# Editing an antibody Fv against the prophage DNA packaging protein NU1

We began with an antibody Fv of 226 residues, modelled against NU1, a prophage DNA packaging protein from Lactobacillus. The target sequence may represent just one domain.

Target: MNIVLSEEMQQELTDSLLHVVEDYLDSLQFESKEKQPFLGRKKAAEWFGVAPTTLDAWVKAGAPVAIVNGSRLYGKEPITQWLADHQITNDVSGK

Starting design: VH: EVKLLESGGGLVKPGGSLKLSCTASGISLRKQWMSWVRQIPEKRLEWVASITNDDQTFYPDSVAGRFTISRDNVRNILYLQMSSLRSEDTALYYCAREFDFDYWGQGTLVTVSS VL: DIVMTQAAFSNPVTLGTSASISCRSTKSIQDDDGDNGLYWYLQKPGQSPQLLIYQLSNLASGVPNRFSSSGSGTDFTLRISRVEAEDVGVYYCAQEYKSRWTFGGGTKLEIK

The two are predicted to dock like this:
Amino acid sequence: MNIVLSEEMQQELTDSLLHVVEDYLDSLQFESKEKQPFLGRKKAAEWFGVAPTTLDAWVKAGAPVAIVNGSRLYGKEPITQWLADHQITNDVSGK
Amino acid sequence: EVKLLESGGGLVKPGGSLKLSCTASGISLRKQWMSWVRQIPEKRLEWVASITNDDQTFYPDSVAGRFTISRDNVRNILYLQMSSLRSEDTALYYCAREFDFDYWGQGTLVTVSS
Amino acid sequence: DIVMTQAAFSNPVTLGTSASISCRSTKSIQDDDGDNGLYWYLQKPGQSPQLLIYQLSNLASGVPNRFSSSGSGTDFTLRISRVEAEDVGVYYCAQEYKSRWTFGGGTKLEIK
């Protein structure tokens, strides 16, 4: 016994498959971003939970930035280490 | 208060060399992004050198191979070594904190004339 | 190789009214993250340049909020609401793209 789908049912099935594919592709993009060790300015600010202007202030205060072909890349680990090192540096009175 | 003070400008003949200095106070140049920007007498500003907090350097094509930016973190001095000078290098030379040029010195005048 | 173009003079304005200064680039200055590295500076007579606006629309420290900046791609505008006498000077735009800078030729603000 053969089952024949109506043209409307074929369209609905196609639309459903496209939604599934779109959802899967979105999840792959999210995982790829989570694995990147270096980010652009806006994404790095988002990663650290700060405004991009706060990230700018960190760089002015000495936070590391990698430069590749003129592009500025912000390393998750190097900046995390810089933040950890600066939690103590404002108190020099005990020298 | 941050202060930047340039020195070392003067009159030099074409083909000559000069080394400019920028003495910083109120900030440590260690791990700073610094630049030299010149102002040509009619009013145009032109970027001529940058040094990053990791000592990478950048230059426009107009000065590449002739100018070298460097710094002495112990003395807190930024330098611009200029060689093979041309008349079009005549300008007021500022040092400035890069990333957004939020601090500028008052400039030192370089005149290249025969 | 990105050229920033400004008119040499603004339209003269009456004190207390608004002024606009335009800046145009020969190429888009938008980076891979969508940021426009656009900056505005004021040079008052006899002084060094001072930063007004960084990264397109952010006011520098101490700059009154009557200054604002907008634009995208190749066309950018600085606006000054309620122009004051102390605003007289030359306004420069500048761009940063991949660690290279170019400046506009400057626009002199004229007051009637």

Every statement about binding here rests on computed structures and computed outcomes, with nothing measured. Numbering runs sequentially along each chain, without an antibody numbering scheme. Binder residues carry the label VH or VL, and unlabelled residues belong to the target.

In the starting pose, VH Trp33 lay against the target's Val59, Val65, Ile67 and Arg72, while CDR-H3 placed acidic side chains beside Lys60. CDR-L1 met Gly40, Arg41 and Lys42, and CDR-L3 reached Gly70 and Arg72. Each variant was compared with the best design so far, which we'll call the reference.

## VH D100S

With VH D100S, the modelled interaction got weaker. The aspartate, in CDR-H3, had formed a salt bridge with Lys60 on a target helix. Serine is shorter and uncharged, so lost charge pairing was a plausible cause, although the variant's pose was too uncertain to confirm it.

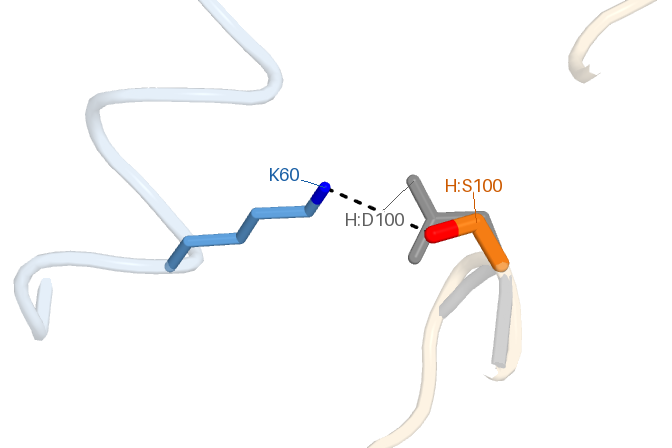
VH D100S beside target Lys60, with the old side chain in gray, the new one in orange and target residues in blue. Dashes in these pictures mark polar contacts in a single prediction; the discussion ignores those that don't recur across predictions.

## VH T52V

VH T52V strengthened the modelled interaction. In CDR-H2, threonine had only grazed Ile67 on a target strand, whereas valine packed against it. Swapping a hydroxyl for a methyl keeps the size and probably suited this nonpolar neighbour. Elsewhere, VH Arg97 gained packing on Lys60, and VH Glu98 a salt bridge with Arg72. This variant became the reference.

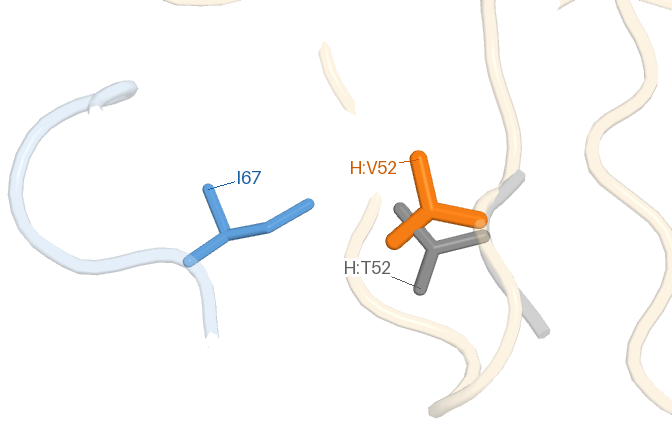
VH T52V beside target Ile67.

## VL S99T

The modelled interaction hardly changed with VL S99T. Like serine, threonine at this CDR-L3 position packed on Gly70 and hydrogen-bonded to its backbone, but the bond between the two backbones disappeared. Small gains in CDR-H2, with Val65 and Gly70, may have compensated. The serine stayed.

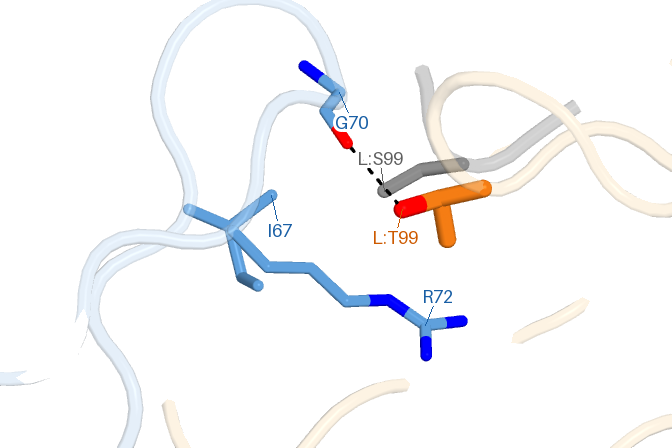
VL S99T with target Ile67, Gly70 and Arg72.

## VL Y54R

VL Y54R also left the modelled interaction about where it was. This framework tyrosine had rested on Thr53. Arginine gave up that contact and brought a positive charge near Lys60, while VH Arg97 stopped packing there. The contacts did not explain why this cost so little, and the edit was not kept.

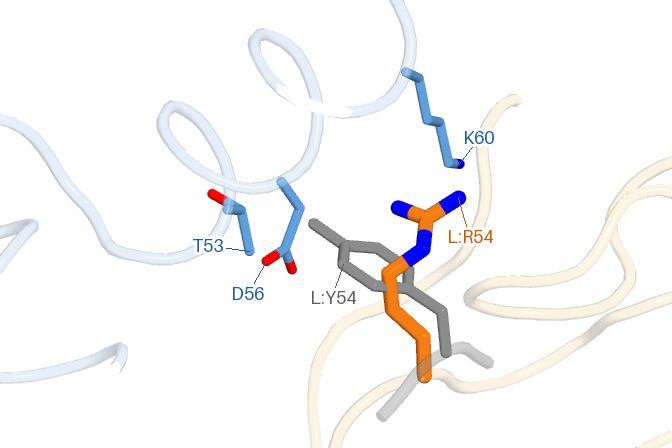
VL Y54R with target Thr53, Asp56 and Lys60.

## VL K98G

A weaker modelled interaction followed VL K98G. The lysine, in CDR-L3, had packed against Gly70 in a target loop. Glycine removes the side chain and frees the backbone, and either effect could have mattered. With no dependable pose for the variant, we could not separate them.

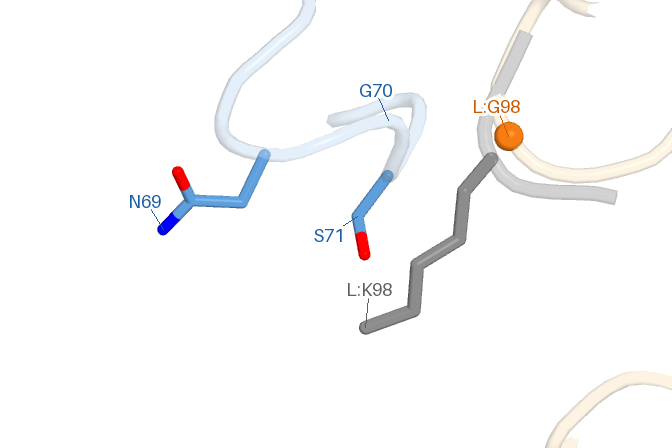
VL K98G with target Asn69, Gly70 and Ser71.

## VH F99L

VH F99L made no real difference to the modelled interaction. From CDR-H3, phenylalanine had covered Asp56, Val59, Lys60 and Arg72. Leucine held only Asp56 and Val59, and VH Arg97 lost its packing on Lys60. An aromatic ring therefore seemed dispensable here, though the reference retained it.

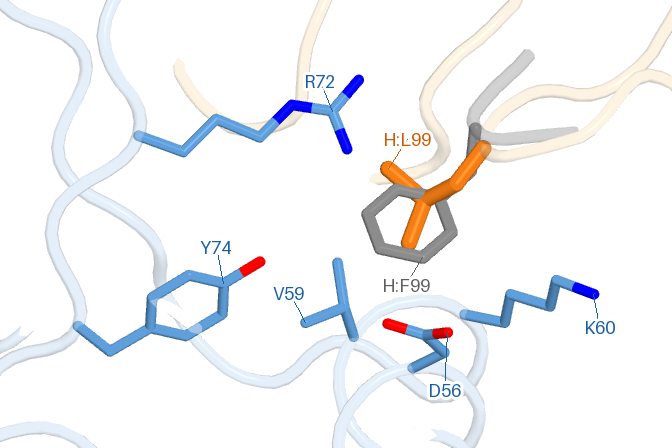
VH F99L with target Asp56, Val59, Lys60, Arg72 and Tyr74.

## VH Q56R

The modelled interaction weakened with VH Q56R. Glutamine in CDR-H2 had hydrogen-bonded to the backbone of Ile67. Arginine did the same and added packing on that residue, so the contacts alone did not account for the decline. Perhaps a long, charged side chain was costly beside this nonpolar patch.

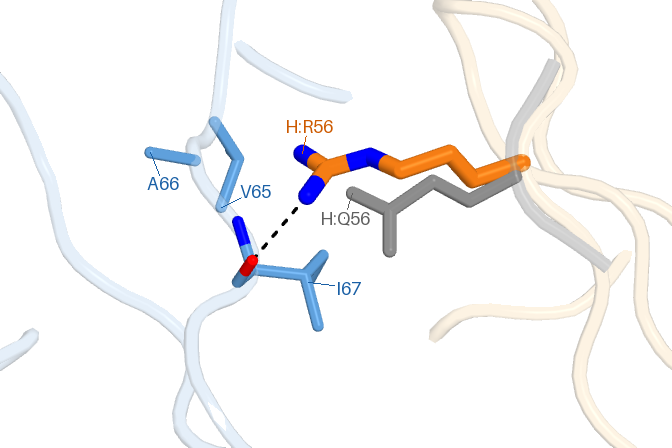
VH Q56R with target Val65, Ala66 and Ile67.

## VH R97E

VH R97E made the modelled interaction much weaker. The arginine, at the base of CDR-H3, had packed on Lys60 despite their like charges. Glutamate might have paired with that lysine, yet no trustworthy pose emerged. The loop was already rich in acidic residues, and the arginine may have helped balance and organise them.

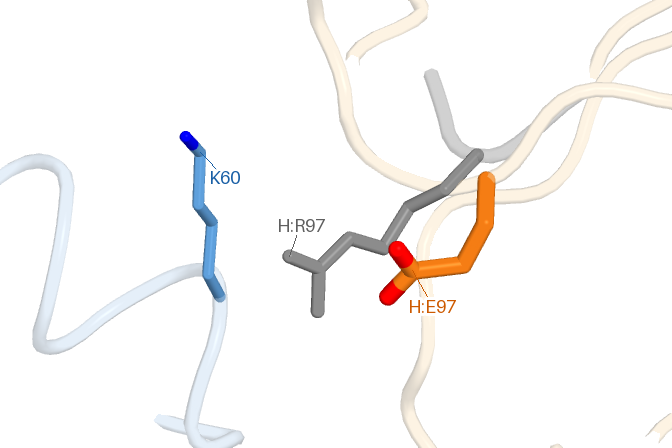
VH R97E near target Lys60, with the variant laid onto the earlier design's pose.

## VL D35Y

Making VL D35Y weakened the modelled interaction. This CDR-L1 aspartate had formed salt bridges with Arg41 and Lys42 and packed on the latter. A bulky, neutral tyrosine was probably a poor substitute at that basic helix, but its placement was too doubtful to read. The aspartate remained.

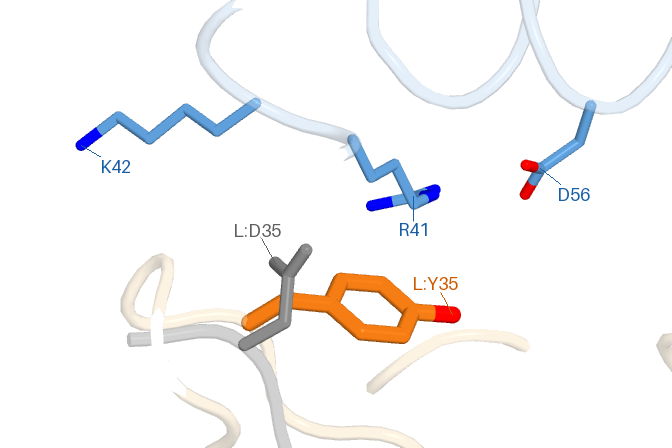
VL D35Y with target Arg41, Lys42 and Asp56.

## VH R97I

With VH R97I, the modelled interaction came out weaker. Isoleucine removed the like charge beside Lys60 without adding an acid, and the pose was again unreliable. Excess negative charge thus could not be the whole story at this position. Something the arginine supplied, perhaps its reach or its support of the loop, seemed to matter.

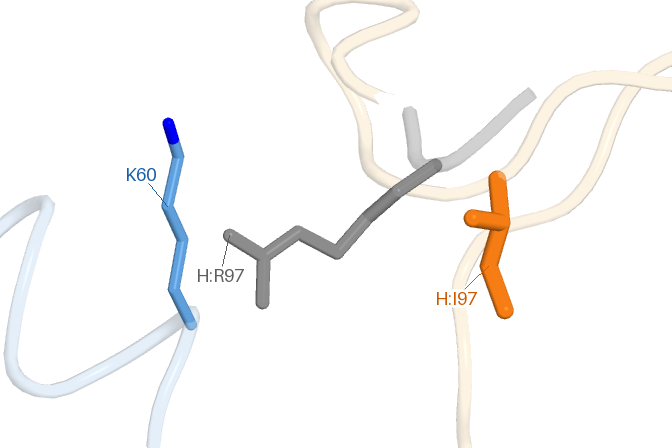
VH R97I near target Lys60.

## VL N58S

The modelled interaction held level with VL N58S. Asparagine in CDR-L2 had packed on Thr53, which the shorter serine scarcely reached. Meanwhile, CDR-H2 gained contacts with Val65 and Gly70, and VL Asp35 packed on Arg41. Either these offset the loss or the Thr53 contact mattered little. The reference was unchanged.

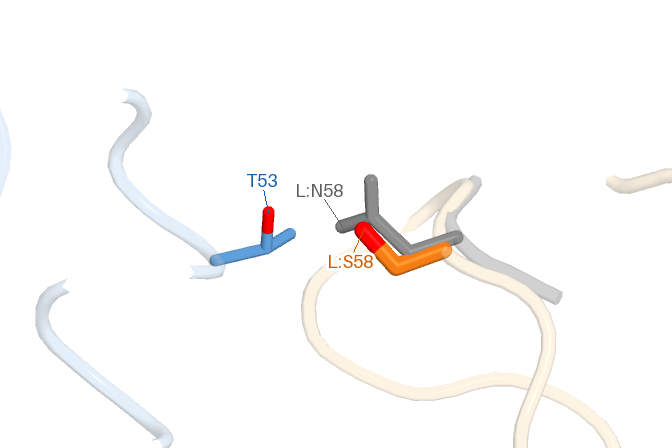
VL N58S beside target Thr53.

## VL G34Y

VL G34Y gave a weaker modelled interaction. Glycine in CDR-L1 had just brushed Lys42, while tyrosine packed on Gly40 and Leu73, and CDR-H2 gained some packing too. However, VL Asp33 lost its hydrogen bond to the backbone of Arg41, and VL Asp35 its salt bridge with that residue. The loop may have needed glycine's flexibility to sit comfortably.

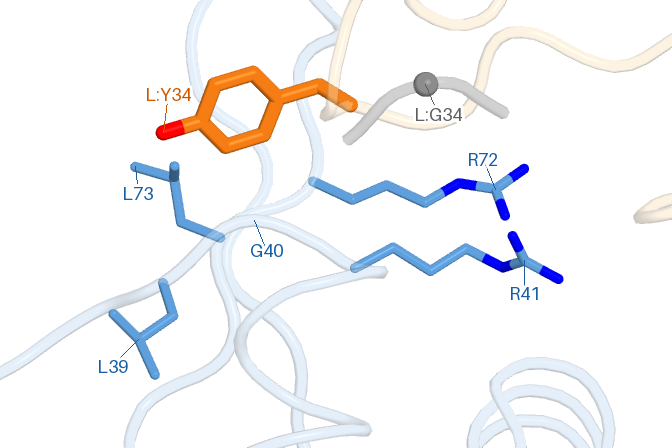
VL G34Y with target Leu39, Gly40, Arg41, Arg72 and Leu73, the old binder laid onto the new pose.

## VH F58L

Little happened to the modelled interaction with VH F58L. Phenylalanine in CDR-H2 had packed on Ile67, and leucine made only glancing contact. VH Arg97 also lost its packing on Lys60, but new hydrogen bonds from VL Asp33 to Lys42 and from VL Ser99 to Arg72 may have evened things out. The edit was not carried forward.

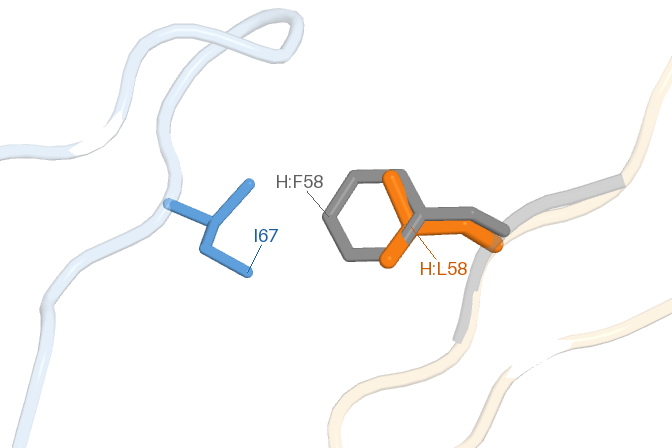
VH F58L beside target Ile67, the old binder laid onto the new pose.

## VL D33F

The modelled interaction got stronger with VL D33F. Aspartate in CDR-L1 had packed on Gly40 and Lys42 and hydrogen-bonded to the backbone of Arg41 and Lys42. Phenylalanine instead lay across Leu39, Gly40 and Leu73, a nonpolar surface well suited to a ring.

Burying that surface, together with added CDR-H2 contacts, apparently outweighed the lost hydrogen bonds. It did so even though VL Asp35 lost its salt bridge with Arg41 and VH Phe99 its packing on Arg72. This variant, which also carried VH T52V, became the reference.

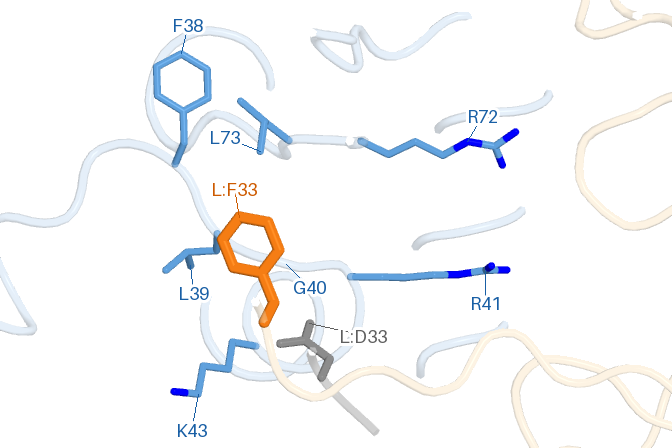
VL D33F with target Leu39, Gly40, Arg41 and Leu73 among the surrounding residues.

## VH F99W

VH F99W left the modelled interaction weaker. Phenylalanine had been packing on Asp56, Val59 and Lys60. Tryptophan left Asp56 and extended to Arg72 and Tyr74, while VL Asp35 lost a hydrogen bond to the backbone of Arg41 and VL Ser99 lost one to Arg72. Since the smaller leucine had been tolerated, the larger ring may have crowded its neighbours.

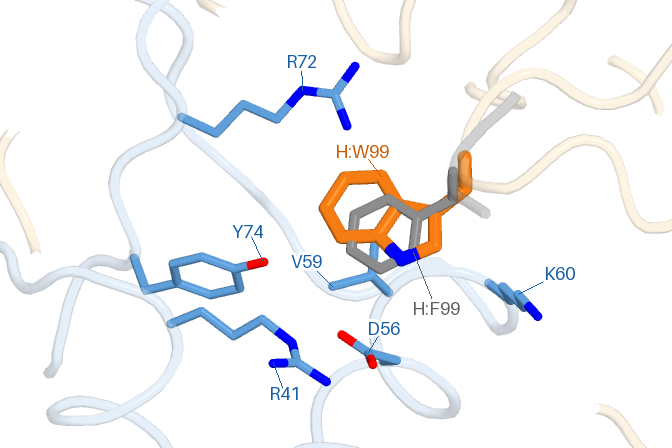
VH F99W with target Arg41, Asp56, Val59, Lys60, Arg72 and Tyr74.

## VL Y54I

With VL Y54I, the modelled interaction became much stronger. Tyrosine had packed on Thr53, whereas isoleucine only skimmed Arg41, Thr53 and Asp56. VL Asn58 gained a hydrogen bond to Arg41, and VH Asp100 came near the like-charged Asp56.

These contacts did not readily explain so large a gain. A compact side chain may have let the surfaces settle together, which would fit the long arginine's failure to help on an earlier reference. The edit was kept, making this the reference.

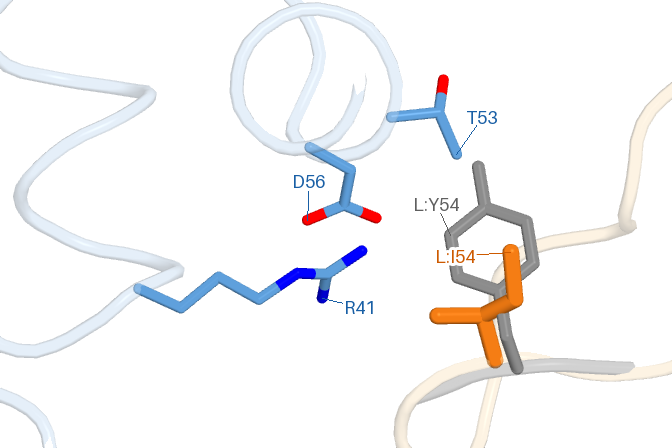
VL Y54I with target Arg41, Thr53 and Asp56.

## VH R97G

VH R97G weakened the modelled interaction. Where arginine had packed on Lys60, glycine made no lasting target contact. VH Glu98 now packed on Lys60 and lost its salt bridge with Arg72. VH Phe99 gained packing on Arg72, while VL Ser99 lost its hydrogen bond there. This reshuffling supported the idea that the arginine helped hold CDR-H3 in shape, and it stayed.

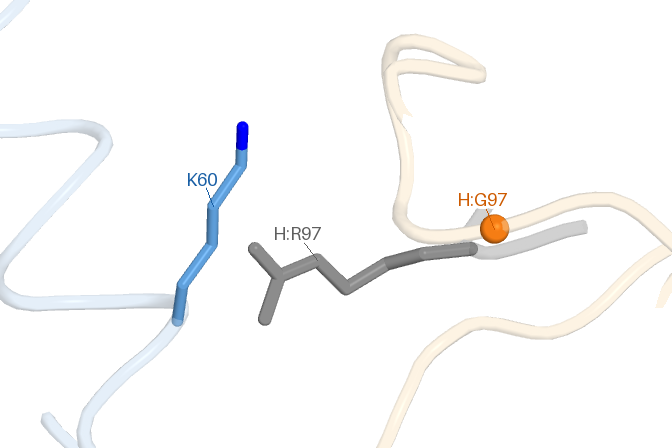
VH R97G near target Lys60.

## The resulting design

The best design overall combined VH T52V, VL D33F and VL Y54I. Its modelled interaction was much stronger than that of the starting design, and its interface was predicted with confidence.

Final design: VH: EVKLLESGGGLVKPGGSLKLSCTASGISLRKQWMSWVRQIPEKRLEWVASIVNDDQTFYPDSVAGRFTISRDNVRNILYLQMSSLRSEDTALYYCAREFDFDYWGQGTLVTVSS VL: DIVMTQAAFSNPVTLGTSASISCRSTKSIQDDFGDNGLYWYLQKPGQSPQLLIIQLSNLASGVPNRFSSSGSGTDFTLRISRVEAEDVGVYYCAQEYKSRWTFGGGTKLEIK

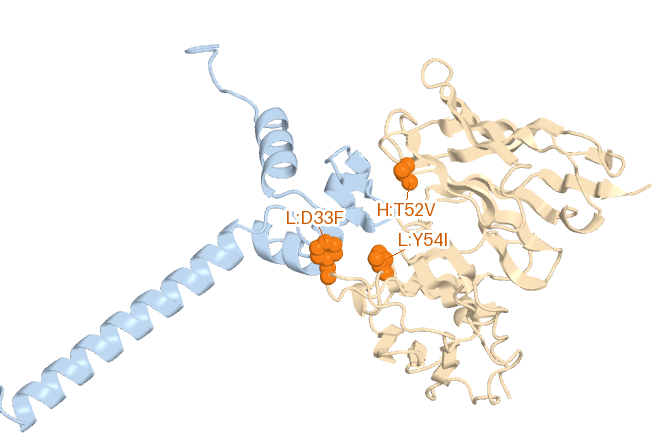
The whole final complex, with the target in pale blue, the binder in pale orange and side chains that differ from the start as orange spheres.

## What this target wants from a binder

The predictions favored nonpolar side chains on two patches. VH Val52 joined VH Trp33 and VH Phe58 around the target's Ile67, and VL Phe33 covered Leu39, Gly40 and Leu73. Size mattered as well: compact isoleucine was preferred at VL position 54, and VH position 99 accepted phenylalanine or leucine against Asp56 and Val59.

Around those patches, the models favored acidic partners for basic residues. VH Asp100 and VH Asp102 paired with Lys60, and VH Glu98 and VL Glu96 with Arg72, although only VH Asp100 among these was edited. VL Asp35 ended up hydrogen-bonded to the backbone of Arg41 and Lys42, while VL Lys98 and VL Ser99 held the Gly70 loop.

The predictions argued against replacing VH Arg97, however awkward its charge looked, and against serine at VH 100 or glycine at VL 98. They also disfavored extra bulk in the form of tyrosine at VL 34 or 35, tryptophan at VH 99 and arginine at VH 56. Added packing was predicted to help only in some places, most clearly where a nonpolar side chain met a nonpolar patch of the target.